# Shaping a minibinder against a histidine kinase-like protein

A phenylalanine stands out from a helix of this target, a histidine kinase-like protein from Actinophytocola. It has small and aliphatic side chains on one side and a cluster of charges on the other. A 73-residue helical minibinder is modelled across this surface. All structures and binding outcomes here come from computed models of the complex, and none is measured.

Target sequence: MTLPFADPATLILPTADEPAPAVVRGWVRIELAAVPVVPRLRTAFVAEELVRNARQHGEPPFVLRVALDRSVSALRVYVEDCAPHSGGAWRTRGGLALVDGLSRGWGVERRVRAKTVWAEVPL

Starting binder: MSKSEDKAAEAFFELMDFFAQAKKGDNKKYKDFFSRFKALLKESSKSDKKKIKKMLISNPQFKELYKEVKKVL

Co-folded model of the target and the binder:
Amino acid sequence: MTLPFADPATLILPTADEPAPAVVRGWVRIELAAVPVVPRLRTAFVAEELVRNARQHGEPPFVLRVALDRSVSALRVYVEDCAPHSGGAWRTRGGLALVDGLSRGWGVERRVRAKTVWAEVPL
Amino acid sequence: MSKSEDKAAEAFFELMDFFAQAKKGDNKKYKDFFSRFKALLKESSKSDKKKIKKMLISNPQFKELYKEVKKVL
Repeated sequence: MTLPFADPATLILPTADEPAPAVVRGWVRIELAAVPVVPRLRTAFVAEELVRNARQHGEPPFVLRVALDRSVSALRVYVEDCAPHSGGAWRTRGGLALVDGLSRGWGVERRVRAKTVWAEVPL
Repeated sequence: MSKSEDKAAEAFFELMDFFAQAKKGDNKKYKDFFSRFKALLKESSKSDKKKIKKMLISNPQFKELYKEVKKVL
């Protein structure tokens, strides 16, 4: 199954109590089955780490989205959480070092009551 | 080897090199990454396991890594 560029695949994690690592791994395996194995593995690592970060620093629901962007030969991974304030410590030390090393780029987009961390994983 | 297989092997070496650098920096984080890597391999399809096994076996620098993961491949 090939992910369309305009319609990202979406996984909703409605509470903080779910065993998110296993759920994310299974979801990535299914949704990205048509993606070559190594980019799929890299995307699974990135997605798990972004979800872990969201659970440590934000509030549910957590929304994971992945889209294939063929124009730049990359997968775009997005994790949104309900961040009540901008008080969380966003550092690469221990938290996002894996994302920084495995992605072509990443960033944070903040809104009033939510934030999205995104990453671009090369194919 | 096909061009597709060569590209996959190169991407695999990049991922494994990242793990090697992470091990040097933070042993606890490396153990976490490795546990997650084994879970991903165990849950992979037969076809994907064969591709990963081929990449691990074809490069001597992965000899010890292969020994660590071959039970789940």

The binder's first helix lies along target V38, R42 and L102. Its second crosses that phenylalanine, F45, and reaches target R25, E48 and E49, while its third meets target V37 and R40. Each variant is built on the current lead, the best design so far, and compared with it.

## K51T

Would the K51T variant be preferred over the starting design for engaging the target? No, the two are predicted to bind about equally well. Binder K51, in the third helix, rests against target V37, and threonine keeps that contact. The lysine's length and charge seem to add little here. The starting design remains the current lead.

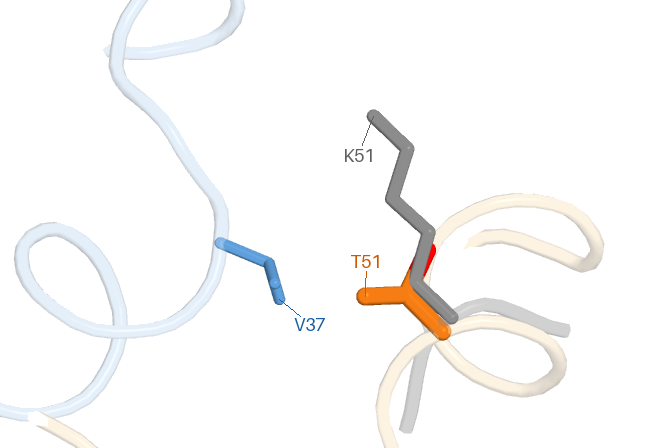
K51T beside target V37, with the old side chain in gray, the new one in orange and target residues in blue. Throughout, dashed lines are the polar contacts of just the one model drawn; the description keeps to bonds found in a majority of the models.

## E43Y

Does E43Y enhance affinity, harm it or leave it alone? It is predicted to harm it severely. Binder E43, in the second helix, forms a salt bridge with target R25 and a backbone hydrogen bond with R29. The tyrosine variant cannot be placed reliably, so its contacts are unknown. Losing a negative charge beside these arginines is a plausible cause, and the glutamate stays.

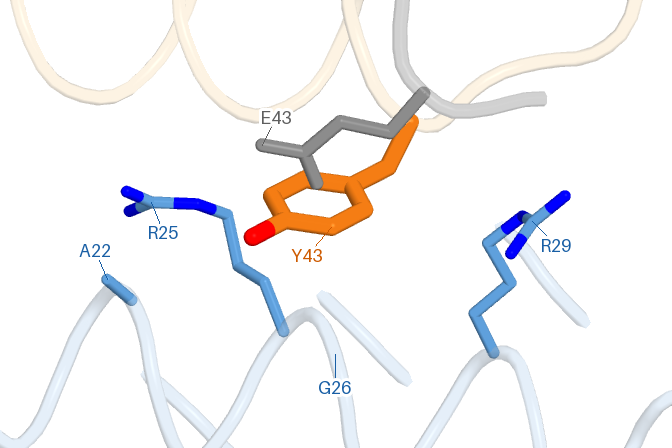
E43Y with target R25, G26 and R29.

## F33Q

How would F33Q change the binder's engagement with the target? It weakens engagement in the prediction. Binder F33, in the second helix, lies against target L98, a natural hydrophobic pairing. With glutamine, the model settles on no trustworthy arrangement. A polar amide probably suits this greasy spot less well, and the swap is dropped.

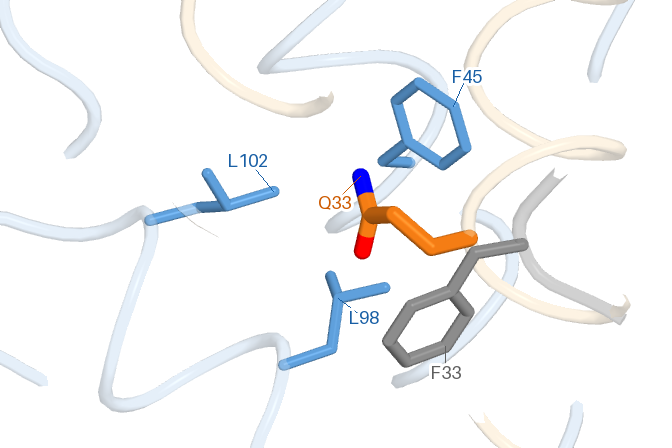
F33Q laid onto the earlier design's pose, near target F45, L98 and L102.

## F18V

Is F18V beneficial, detrimental or neutral? It is beneficial to predicted binding. Binder F18, in the first helix, touches target L98, G101 and L102. Valine keeps G101 and L102 but gives up L98. Since glycine has no side chain, a compact residue may let the two helices sit together more comfortably than a large ring does. F18V joins the current lead.

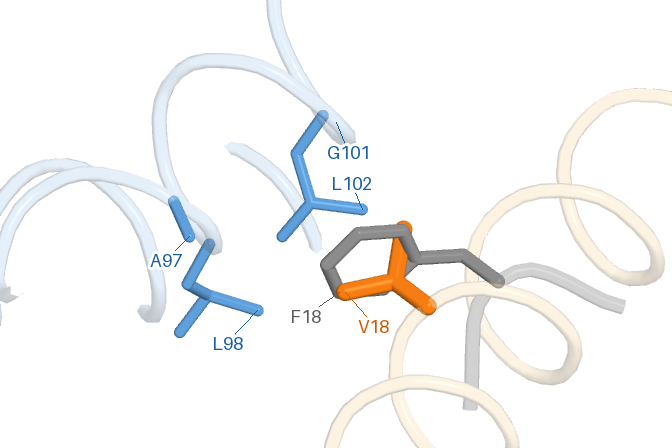
F18V against target A97, L98, G101 and L102.

## L40F

Is the L40F variant worth synthesizing if the goal is tighter binding? Likely so, as it is predicted to bind better. Binder L40, in the second helix, contacts target R25, L41, A44 and F45. Phenylalanine keeps L41 and A44 and trades the others for target V37 and R40.

Its neighbours adjust too: binder L15 gains target L41, binder F37 moves from F45 to L41, and binder E43 nestles against R25. The ring may fill the space over the small A44 more fully. L40F is carried forward alongside F18V.

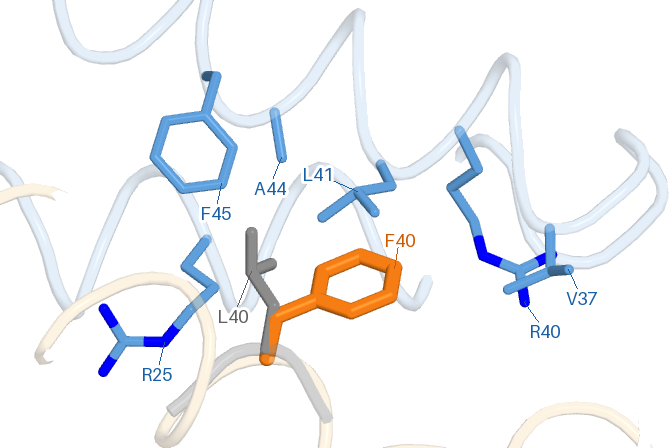
L40F among target R25, V37, R40, L41, A44 and F45.

## A11R

What happens to binding with A11R? It is expected to get weaker. In the current lead, binder A11 in the first helix makes a backbone hydrogen bond with target R42. Arginine finds no lasting partner. Binder A8 takes over the hydrogen bond and other first-helix contacts form, but the salt bridge from binder E14 to R42 goes, as does the contact of binder L15 with L41. A long, positive side chain probably fits poorly beside a target arginine, so alanine stays.

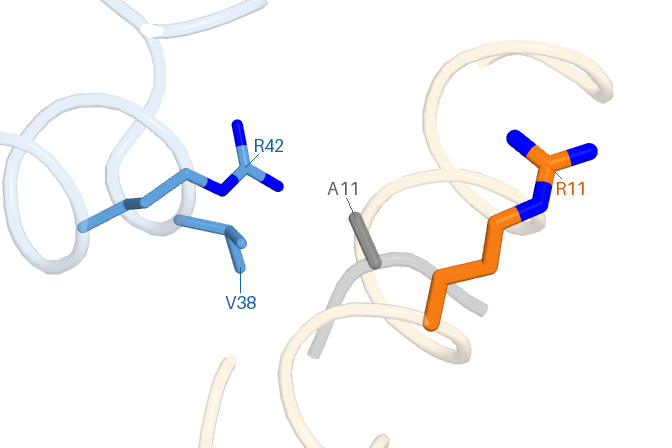
A11R near target V38 and R42.

## E14M

Would the E14M variant be preferred over the current lead? No, the lead is predicted to bind far better. Binder E14 pairs its negative charge with target R42, whereas methionine only grazes R42 and G101. The hydrogen bond from binder A11 to R42 also disappears, along with the contact of binder F12 with L41. The salt bridge appears to steady this stretch of the first helix, and E14 is retained.

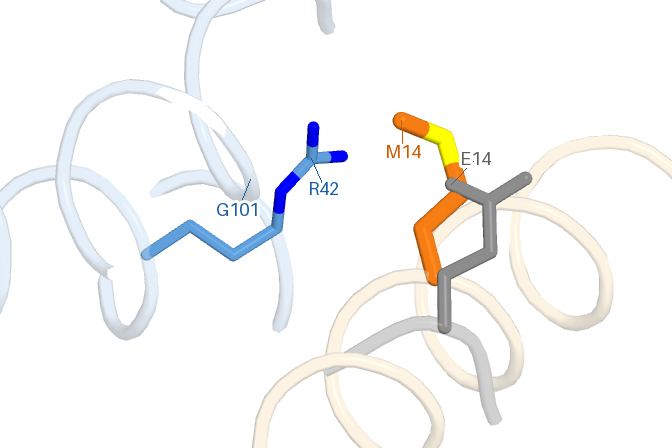
E14M with target R42 and G101.

## F37V

How should the effect of F37V on affinity be classified? It is strongly detrimental in the model. Binder F37, in the second helix, leans on target L41. The valine variant gives no dependable placement from which to read contacts. Valine may be too short to reach L41, and it also favors a helix less than phenylalanine does. The lead keeps F37.

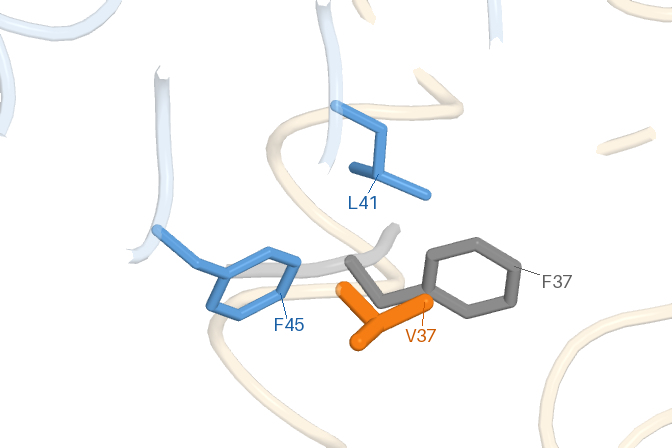
F37V near target L41 and F45.

## A8R

How would A8R alter engagement with the target? Predicted engagement drops sharply. Binder A8, early in the first helix, just brushes target V38, and arginine makes no stable contact. The binder shifts position, its A11 and E14 lose their bonds to target R42, and its L15 leaves L41. Extra bulk or positive charge at the rim may be disturbing the nearby interface. The swap is set aside.

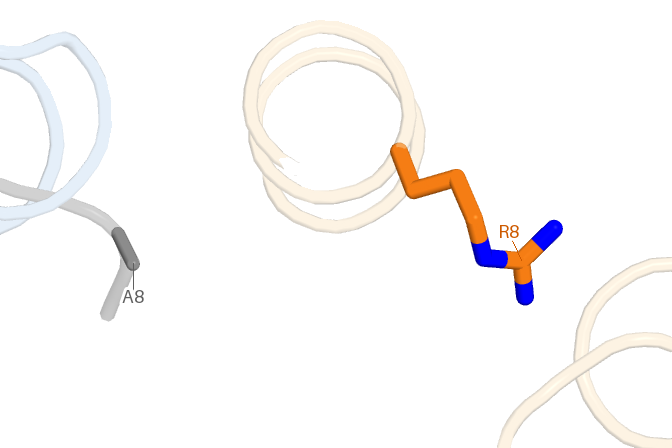
A8R with the old binder laid onto the new pose, and no target residue close enough to be drawn.

## R36L

Which label fits R36L: beneficial, detrimental or neutral? It is detrimental to computed binding. Binder R36, in the second helix, lies over target F45 and E48, hydrogen-bonds to the F45 backbone and forms salt bridges with E48 and E49, despite sitting near the positive target R52.

Leucine still touches F45 and E48 and adds R25, but it cannot make those polar bonds. The salt bridge between binder D32 and target R52 is lost too. Nonpolar contact alone seems a poor substitute, so R36 remains.

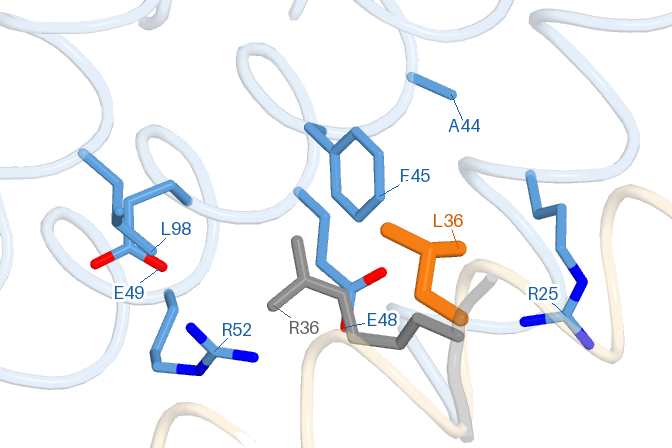
R36L among target R25, F45, E48, E49 and R52.

## R36N

Is R36N worth making in pursuit of tighter binding? No, it is predicted to bind much worse. Asparagine hydrogen-bonds to target R25 and E48 and touches F45, but arginine's salt bridges and backbone bond are gone. Binder D32 again loses target R52. Both replacements lack arginine's charge and reach, which suggests that this acidic patch calls for those features. The lead is unchanged.

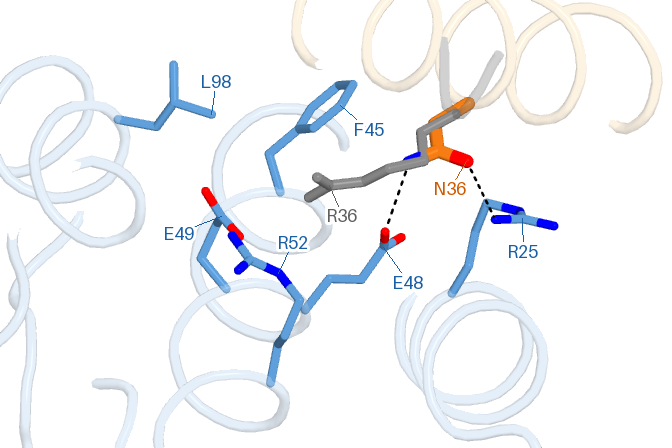
R36N among target R25, F45, E48, E49 and R52.

## V18A

What happens if we go with V18A? Modelled binding gets weaker. In the current lead, binder V18 reaches target L98 as well as G101 and L102. Alanine keeps only the latter pair, and a new contact from binder A22 to L98 apparently does not compensate. Taken with F18V, this points to an intermediate size: phenylalanine may crowd the spot, while alanine underfills it. Valine stays.

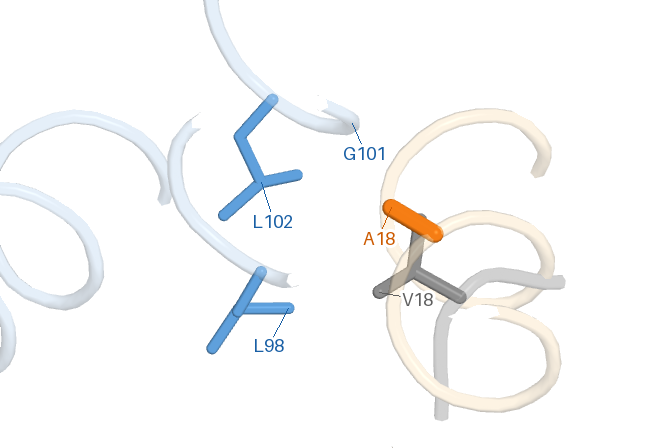
V18A against target L98, G101 and L102.

## D48Y

Would the D48Y variant be chosen over the current lead? No, its predicted binding is far poorer. Binder D48, in the third helix, sits against target V37 and forms a salt bridge with target R40. With tyrosine, the arrangement of the complex is too uncertain to interpret. As at binder position 43, replacing an acid with a bulky neutral ring probably leaves a target arginine without its partner. D48 is kept.

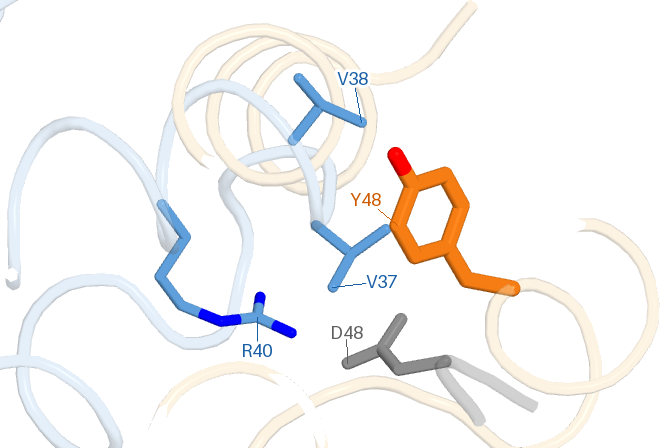
D48Y laid onto the earlier design's pose, near target V37, V38 and R40.

## A11S and F12D

Are A11S and F12D together enhancing, neutral or detrimental? The pair is predicted to be highly detrimental. In the lead, binder A11 hydrogen-bonds to target R42 through its backbone, and binder F12 covers target V38 and L41. Neither new residue holds a contact, the binder moves, and its L15 loses target L102. A charged aspartate would suit that hydrophobic patch poorly, but the effects of the two swaps cannot be separated. Neither is adopted.

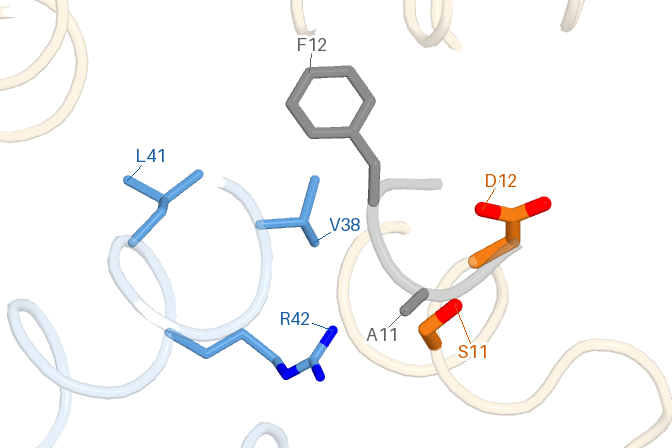
A11S and F12D near target V38, L41 and R42.

## L15I and F19L

How would L15I with F19L change engagement? Together they are predicted to strengthen it. Both positions are in the binder's first helix. L15 contacts target L41 and L102, and isoleucine keeps these while adding R42. Leucine at position 19 preserves the contact with target F45, and binder F37 regains F45 as well.

The reshaped side chains may fit more snugly around the target's ring, though neither swap can be credited alone. Both enter the current lead.

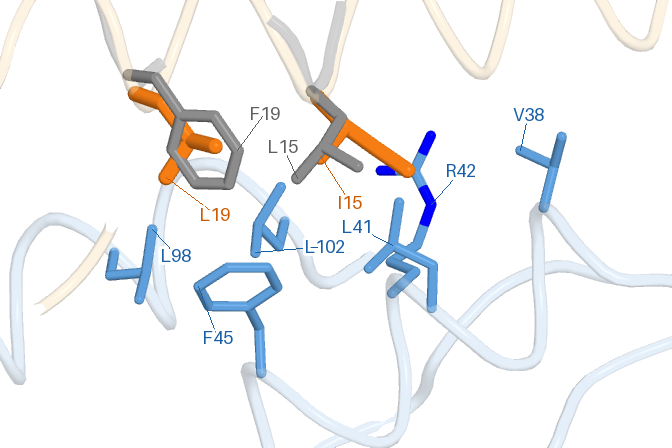
L15I and F19L with target L41, R42, F45, L98 and L102.

## A11R with I15 and L19 in place

Is A11R beneficial, detrimental or neutral in this new setting? It is markedly detrimental to predicted binding. Binder position 11 loses its backbone hydrogen bond to target R42, and the arginine only skims G101. Binder R36 also loses its bond to the F45 backbone, and binder F40 leaves target V37. New contacts, including a salt bridge from binder E43 to target R29, evidently fall short. Bulk and like charge near R42 are again plausible causes, and A11 stays.

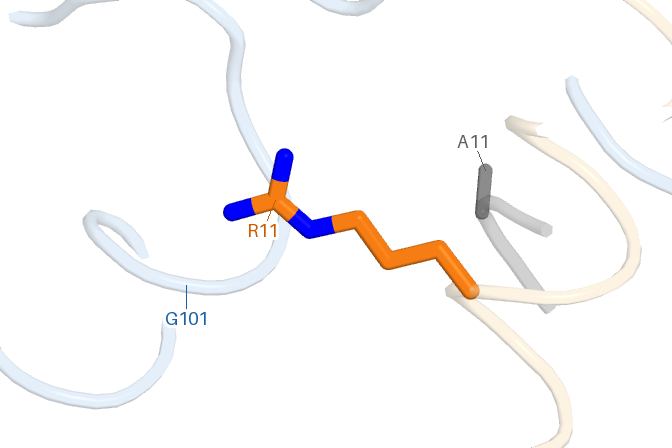
A11R near target G101, with the old binder laid onto the new pose.

## K3I

Is K3I worth synthesizing for tighter binding? Probably not, since predicted binding is about the same. Binder position 3, near the start of the first helix, has no persistent target contact as either lysine or isoleucine. Binder F33 picks up target E49, with no evident benefit. The lead keeps its lysine.

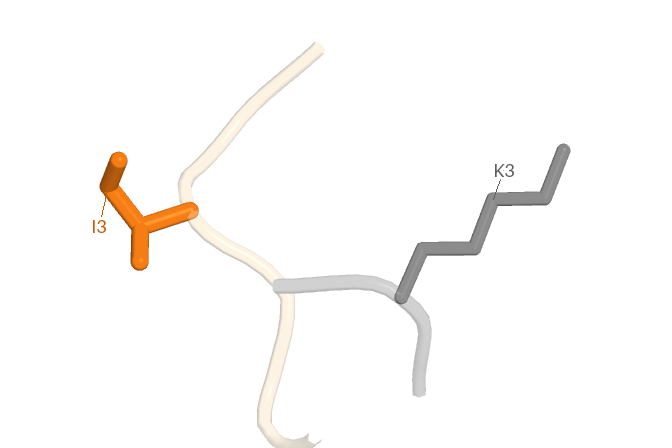
K3I with the old binder laid onto the new pose, and no target residue near enough to be drawn.

## The resulting design

The best design overall carries L15I, F18V, F19L and L40F. It is predicted to bind far better than the starting binder, and its interface is modelled with confidence.

Final binder: MSKSEDKAAEAFFEIMDVLAQAKKGDNKKYKDFFSRFKAFLKESSKSDKKKIKKMLISNPQFKELYKEVKKVL

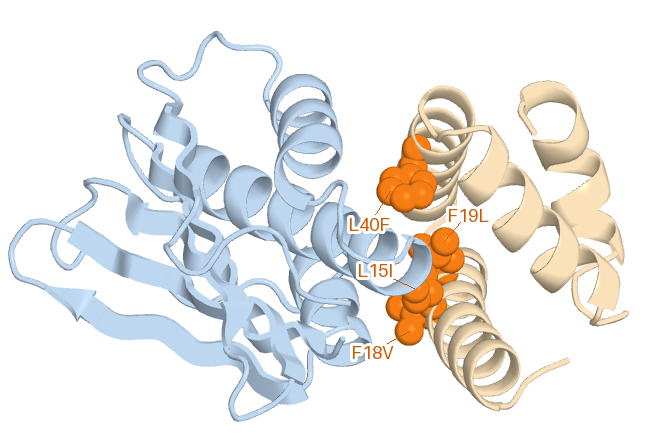
The whole final complex, with the target in pale blue, the binder in pale orange and the side chains that differ from the start as orange spheres.

## What this target wants from a binder

The predictions favor a hydrophobic centre with carefully sized side chains. On the binder, phenylalanine suits position 40 over target L41 and A44, position 37 against L41 and F45, and position 33 against L98. Valine suits position 18, opposite target G101 and L102, better than either phenylalanine or alanine. Binder I15 and L19 are favored as a pair, and binder F12 covers target V38 and L41.

Around this centre, the models favor complementary charges. Binder E14, E43 and D48 meet target R42, R25 and R40 respectively, while binder R36 spans F45 to reach target E48 and E49.

The predictions argue against neutralizing those charges, shrinking binder F37, making binder F33 polar, combining A11S with F12D, or putting arginine in place of the small alanines at binder positions 8 and 11. Binder positions 3 and 51 tolerate the swaps tried, with no expected gain in affinity.